# Designing a minibinder against an RND transporter

The target is an RND transporter from Hydrogenophaga, possibly a single domain of it: MHQPSSRTLQRLAARLATTVLIGSATIAHSQTAPPAPASPAASPAASLPLVAAEVRKVDLRAGKITLKHGEIPNLEMPPMTMVFVVEDAALLDQLKPGDRVKFTADKRLGSYKVLTLQRDE

The starting binder has 63 residues: PSEEERRRIERYARWFLRNMPDELMNIFIKFLRNGPGGLDEEELEILRSFMRSMYMYLKIMLQ

Backbone model:
């Protein structure tokens, strides 16, 4: 049985269909409800966990900082390097690449923002 | 791999699937479009750190 030219088209279509299927299975998997003792009802006791990080870059003009940080529990964010928005530029004035800091962050209006930041030295 | 490590990795994967930061998404799309040569040094560092976290997950799942 010959299927010369349609194999190329079928491979492209299968690639697109596979992407959709993966997305659907992911949604179903995410719906497992743990009994969550760290319940979000521990509402705004106000304090977010301080996270250790190393400053990689400071962008005063954009109001952003790139931090190589440890796990951020309130965001379930793994250890990584990421860009955060800093609305208070005074927090950035004293910082240089290589500095060690402790910070808190939260997600606001679709952005990850530094709320507090302090140098470790 | 221990059960504690599996749960930790699942939590990171859940973060990736549900809460991916816009900046990371943009870097990932740029990488898919242009390859690694299309990213600057900062973007490469961000992508590498993300891939390292996902590599830990894949290493456990491929055991």
């Amino acid at each position: 049985m010959h299927q010369p030219s349609s194999r190329t088209l079928q491979r492209l279509a299968a690639r697109l269909a596979t992407t959709v299927l993966i997305g659907s299975a992911t949604i179903a998997h995410s719906q497992t409800a743990p009994p969550a003792p760290a319940s979000p009802a521990a509402s705004p006791a106000a304090s977010l966990p301080l996270v250790a990080a190393e400053v990689r870059k400071v962008d005063l003009r954009a109001g952003k900082i790139t931090l190589k940080h440890g796990e951020i529990p309130n965001l379930e964010m793994p250890p990584m390097t990421m860009v955060f928005v800093v609305e208070d530029a005074a927090l950035l004035d004293q910082l240089k690449p290589g500095d060690r800091v402790k910070f808190t962050a939260d997600k606001r209006l679709g952005s990850y923002k530094v709320l507090t930041l302090q140098r470790d030295e | 791999p221990s059960e504690e490590e599996r749960r930790r990795i699942e939590r990171y994967a859940r973060w990736f699937l549900r809460n991916m930061p816009d900046e990371l998404m943009n870097i990932f799309i740029k990488f898919l479009r242009n390859g690694p040569g299309g990213l600057d040094e900062e973007e490469l560092e961000i992508l590498r750190s993300f891939m390292r976290s996902m590599y830990m997950y894949l290493k456990i799942m491929l055991q």

The target site combines strands, loops and a helical residue, Leu75. It offers nonpolar side chains such as Met80, Met82 and Tyr112, alongside charged ones such as Arg56, Lys57, Lys64 and Glu71. All structures and outcomes here are computed, and none comes from an experiment.

Each candidate mutates the reference, the best binder so far. The first reference is the starting design, which cannot be placed reliably on the target, so its residues have no assignable contacts.

## Candidate 1

Glu10 to Ile in helix 1 comes with Phe28 to Met in helix 2 and Asp40 to Ser in a loop. Predicted binding is about the same. Removing these acidic side chains and the ring leaves the placement uncertain, and the reference stays.

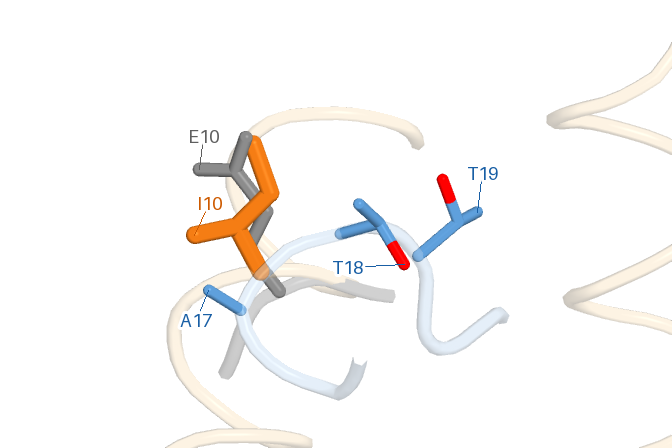
Glu10 to Ile near target Ala17, Thr18 and Thr19, with the old binder overlaid on the new pose, the old side chain gray, the new one orange and target residues blue. Only one of the repeated predictions is pictured each time, with dashes for its possible hydrogen bonds; the text goes by what most predictions agree on, which may be fewer bonds.

## Candidate 2

Glu45 to Lys reverses a charge in helix 3. The candidate is predicted to bind worse, and without a dependable pose no contact can explain why.

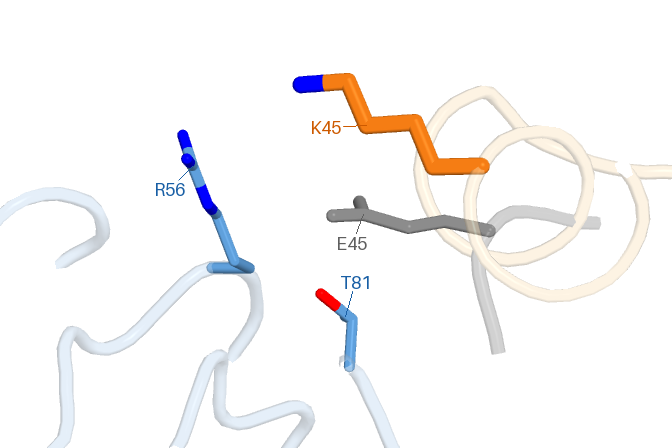
Glu45 to Lys, with target Arg56 and Thr81.

## Candidate 3

Pro1 to Gln changes the N-terminus, Tyr12 to Asp puts an acid in helix 1, and Leu24 to Ala shortens a helix 2 side chain. Together they are predicted to bind worse. The pose remains unresolved, and no single mutation can be blamed.

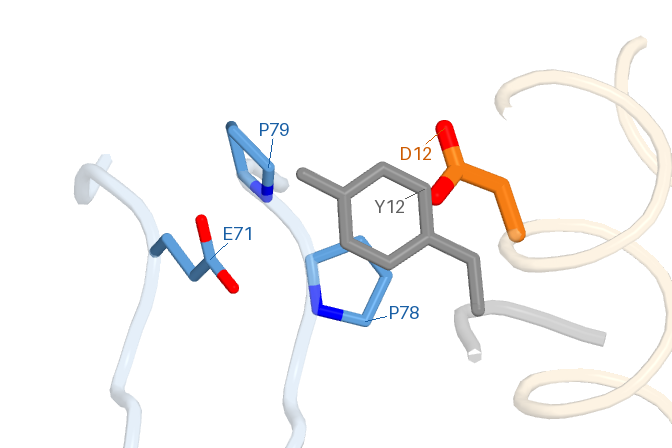
Tyr12 to Asp, with target Glu71, Pro78 and Pro79.

## Candidate 4

Met56 to Arg adds a positive charge to the binder's helix 3. Predicted binding hardly moves, the placement is still doubtful, and the mutation is dropped.

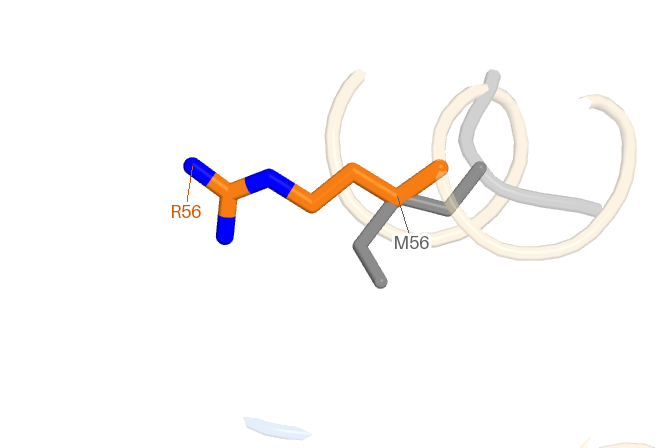
Met56 to Arg, with no target residue near enough to draw.

## Candidate 5

Trp15 to Glu replaces a large ring in helix 1 with an acid, while Ser49 to His and Ser53 to Val add bulk to helix 3. The prediction is for worse binding. No reliable pose emerges to separate their effects.

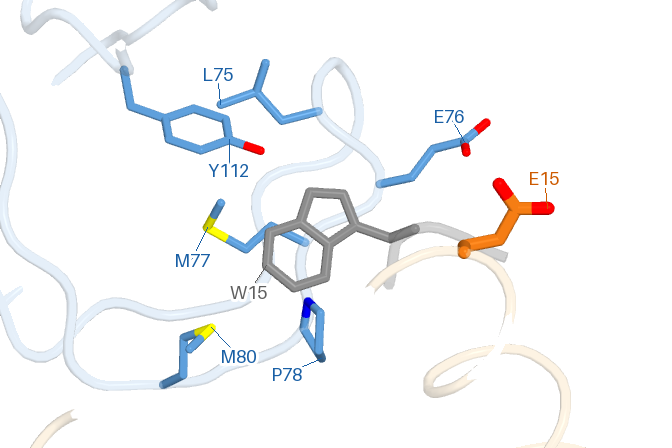
Trp15 to Glu, with target residues including Met77, Pro78, Met80 and Tyr112.

## Candidate 6

Tyr12 to Phe and Arg14 to Lys in helix 1 join Ile46 to Val in helix 3. Although each preserves the side chain's general character, the set is predicted to bind worse. Its contacts remain unknown.

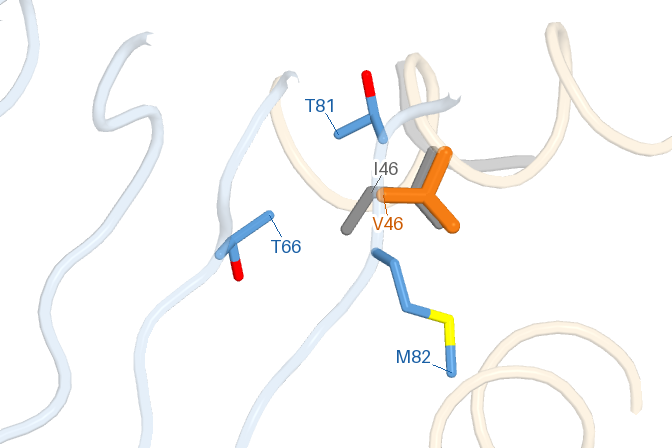
Ile46 to Val near target Thr66, Thr81 and Met82, with the old binder overlaid on the new pose.

## Candidate 7

Asp22 to Thr removes a negative charge from helix 2. Binding is predicted to be much the same, with no settled pose, so the reference stands.

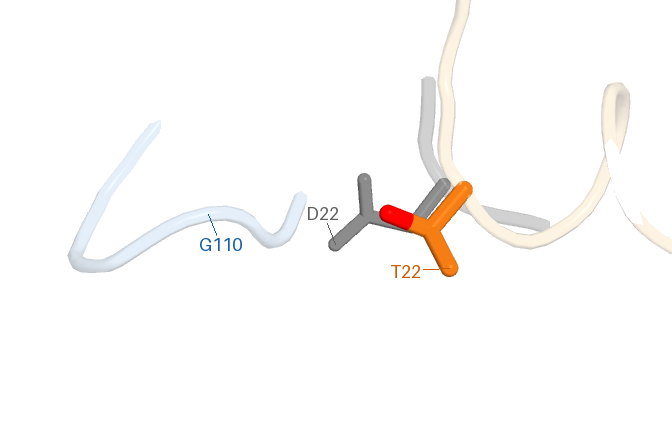
Asp22 to Thr, with target Gly110.

## Candidate 8

Ile46 to Val, now alone, trims one carbon from a helix 3 side chain. It is predicted to bind worse. The extra carbon appears useful, though the uncertain placement cannot show how.

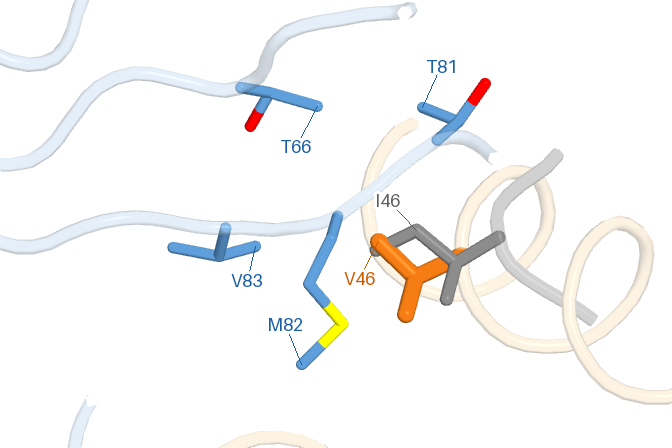
Ile46 to Val, with target Thr66, Thr81, Met82 and Val83.

## Candidate 9

Glu45 to Arg places another kind of positive side chain in helix 3. Predicted binding is worse, as with Lys, and the pose is again unreliable. Both results suggest that positive charge suits this position poorly.

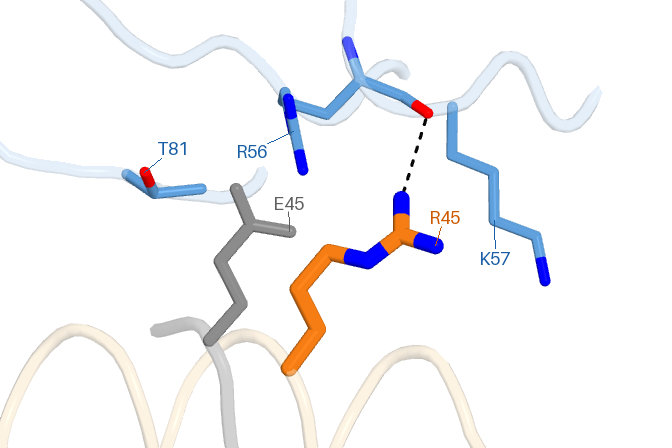
Glu45 to Arg, with target Arg56, Lys57 and Thr81.

## Candidate 10

Glu42 to Gln neutralizes a helix 3 side chain while keeping its size. This candidate is predicted to bind worse. The charge may matter, but no trustworthy pose identifies a partner.

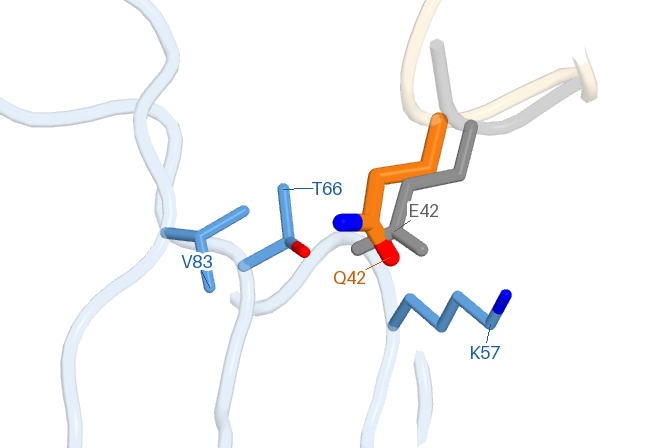
Glu42 to Gln near target Lys57, Thr66 and Val83, with the old binder overlaid on the new pose.

## Candidate 11

Tyr12 to Asp, alone this time, exchanges a ring in helix 1 for a short acid. The candidate is predicted to bind far better and becomes the reference.

The binder now has a credible pose, with Asp12 against target Pro78. That contact hardly explains so large a gain; perhaps removing the ring lets the helix settle beside the target loop. The same mutation appeared in candidate 3, where its companions evidently masked the benefit.

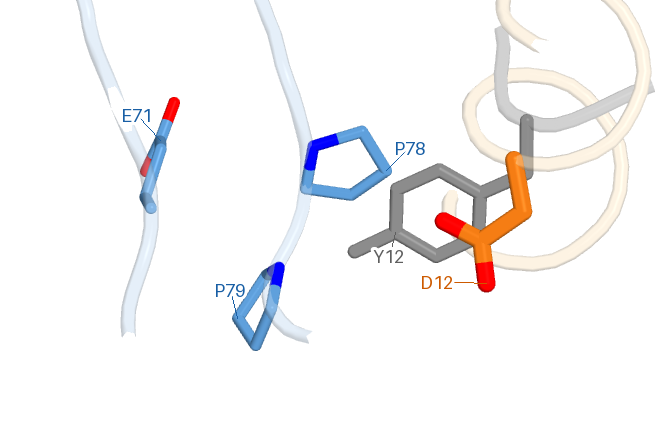
Tyr12 to Asp, with target Glu71, Pro78 and Pro79.

## Candidate 12

Phe16 to Arg and Arg18 to Phe in helix 1 accompany Asp22 to Leu in helix 2. In the reference, Phe16 rests on target Met80, Arg18 forms a salt bridge with target Glu76, and Asp22 grazes target Gly110 and Ser111. The combination is predicted to bind far better, and all of it carries forward.

Arg16 still lies against Met80, while Phe18 has no lasting target contact. Leu22 nestles against Gly110, and their backbones share a hydrogen bond. Elsewhere, the backbone of binder Asn19 gains a hydrogen bond to target Tyr112, and binder Glu23 gains one to target Ser111. Binder Glu42 takes over the salt bridge to target Arg56 from Glu45, which also loses its hydrogen bond to target Thr81. Binder Trp15 stops packing against Glu76.

A closer fit along the target's Gly110 to Tyr112 stretch plausibly outweighs the losses, but no mutation can be credited alone.

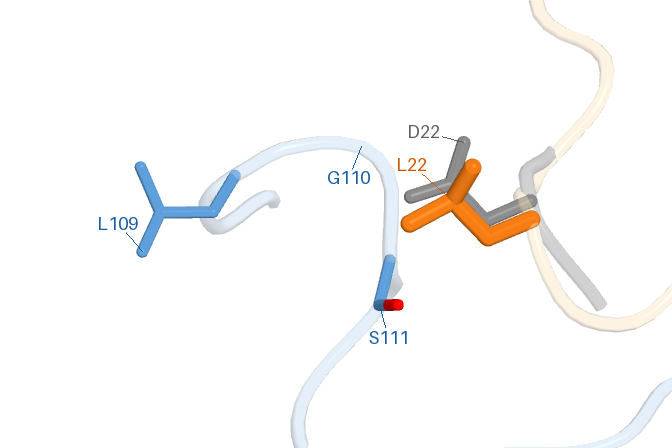
Asp22 to Leu, with target Leu109, Gly110 and Ser111.

## Candidate 13

Arg16 to Leu in helix 1 is combined with Glu42 to Asp and Ile46 to Val in helix 3. On the target, Arg16 touches Met80, Glu42 lies against Arg56 and pairs with its charge, and Ile46 contacts Thr81 and Met82. Predicted binding is far worse, so the reference stays.

Leu16 keeps Met80, Asp42 switches to target Lys57, and Val46 reaches only Met82. Binder Trp15 regains its packing against target Glu76, but the backbone hydrogen bonds of binder Asn19 and Leu22 vanish, and binder Glu23 no longer rests on target Lys64. The shorter side chains may shift the whole binder.

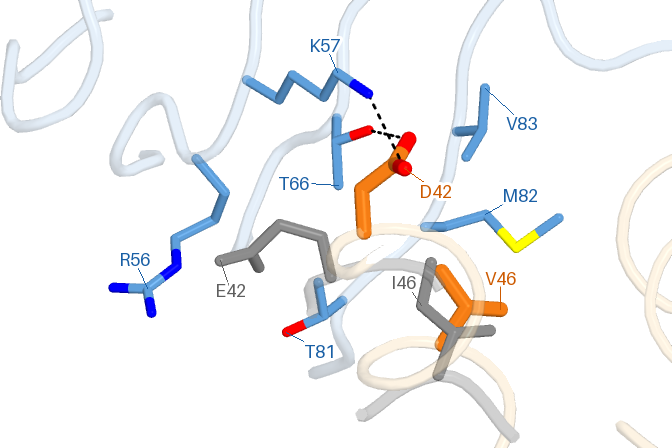
Glu42 to Asp and Ile46 to Val, with target residues including Arg56, Lys57, Thr81 and Met82.

## Candidate 14

Leu22 to Asp and Asn26 to Lys in helix 2 come with Leu44 to Arg in helix 3. Of the old residues, only Leu22 steadily touches the target, at Gly110. This candidate is predicted to bind far worse and is discarded.

Asp22 keeps the backbone hydrogen bond but loses the packing. Lys26 brings positive charge close to target Lys64, while Arg44 finds no steady partner. Binder Trp15 returns to target Glu76, but the links from binder Asn19, Glu23 and Glu42 to target Tyr112, Ser111 and Arg56, respectively, are lost. Repulsion and poorer packing could both contribute.

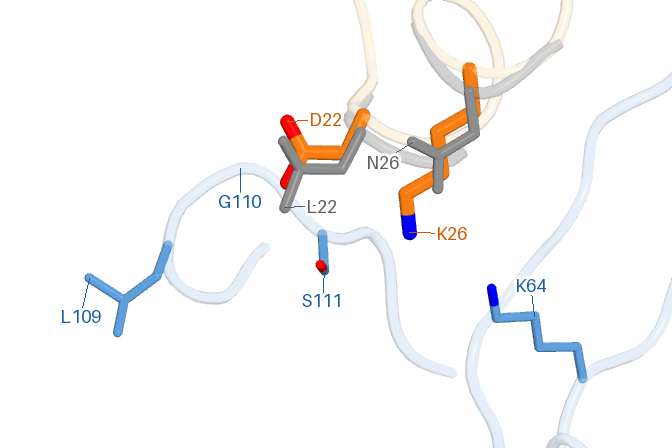
Leu22 to Asp and Asn26 to Lys, with target Lys64, Leu109, Gly110 and Ser111.

## Candidate 15

Ile46 to Val is tried alone in the current reference, where the helix 3 isoleucine sits against target Thr81 and Met82. The prediction is for far worse binding, and the binder can no longer be placed reliably.

Valine is also nonpolar and branched, so the likely problem is its shorter reach toward the target strand. Every candidate carrying Val46 is predicted to bind worse than its reference.

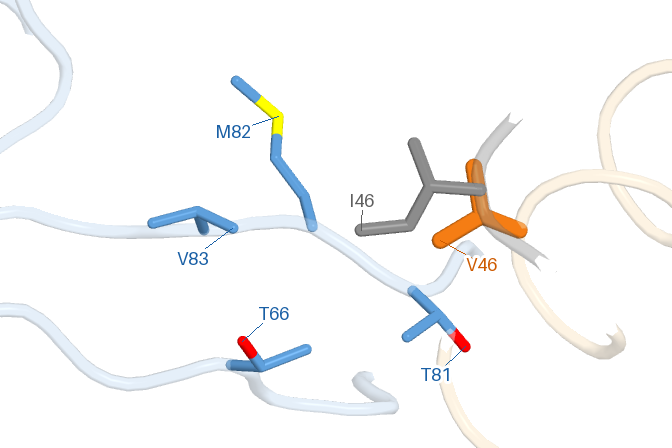
Ile46 to Val, with target Thr66, Thr81, Met82 and Val83.

## Candidate 16

Ala13 to Gly and Phe18 to Arg in helix 1 join Glu42 to Asp in helix 3. Ala13 and Phe18 have no steady target contacts, while Glu42 both leans on target Arg56 and forms a salt bridge with it. The set is predicted to bind far worse and is not kept.

Neither Gly13 nor Arg18 engages the target, and Asp42 keeps the salt bridge without the packing. Binder Trp15 again packs against target Glu76, but binder Arg16 leaves target Met80. Glycine may loosen helix 1 and aspartate may fit less snugly, though neither effect is isolated.

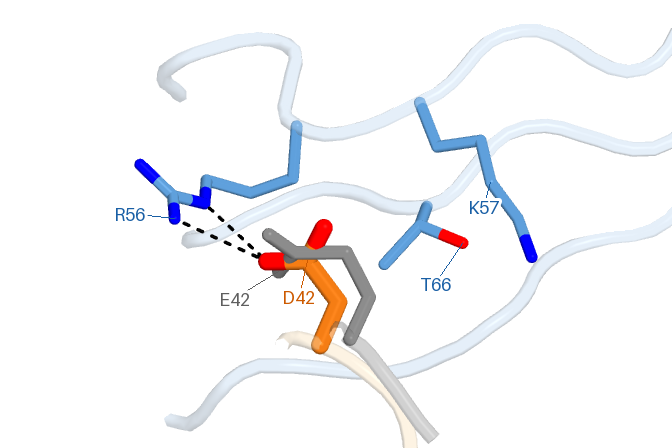
Glu42 to Asp, with target Arg56, Lys57 and Thr66.

## What this target wants

The best design is candidate 12, carrying Tyr12 to Asp, Phe16 to Arg, Arg18 to Phe and Asp22 to Leu. It has a confidently modelled interface and is predicted to bind far better than the start.

Its sequence is: PSEEERRRIERDARWRLFNMPLELMNIFIKFLRNGPGGLDEEELEILRSFMRSMYMYLKIMLQ

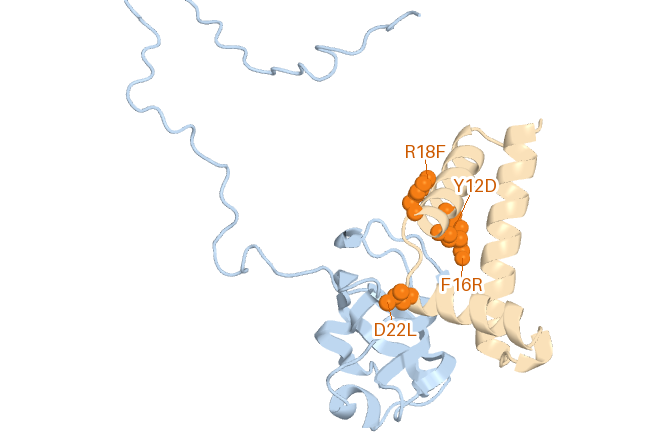
The final complex, with the target pale blue, the binder pale orange and side chains that differ from the start as orange spheres.

The predictions favor nonpolar coverage of the target's methionines and their neighbors. Binder Trp15 lies against target Met77, Pro78, Met80 and Tyr112, and hydrogen bonds to the backbone of Leu75 and Glu76. Binder Arg16 also covers Met80, while binder Pro21, Leu24 and Ile46 meet Met82. Binder Asn19 and Leu22 add backbone hydrogen bonds to target Tyr112 and Gly110.

Complementary charges accompany this packing: binder Arg11 pairs with target Glu71, and binder Glu23, Asp40 and Glu42 pair with target Lys64, Lys57 and Arg56, respectively.

Single mutations most clearly favor Asp over Tyr at binder position 12 and Ile over Val at 46. In the starting design, they also favor Glu over Gln at 42 and over Lys or Arg at 45. More tentatively, since the evidence comes from combined mutations, the predictions favor keeping Leu22, preserving the length of Glu42, and avoiding glycine at 13 or positive charge near target Lys64.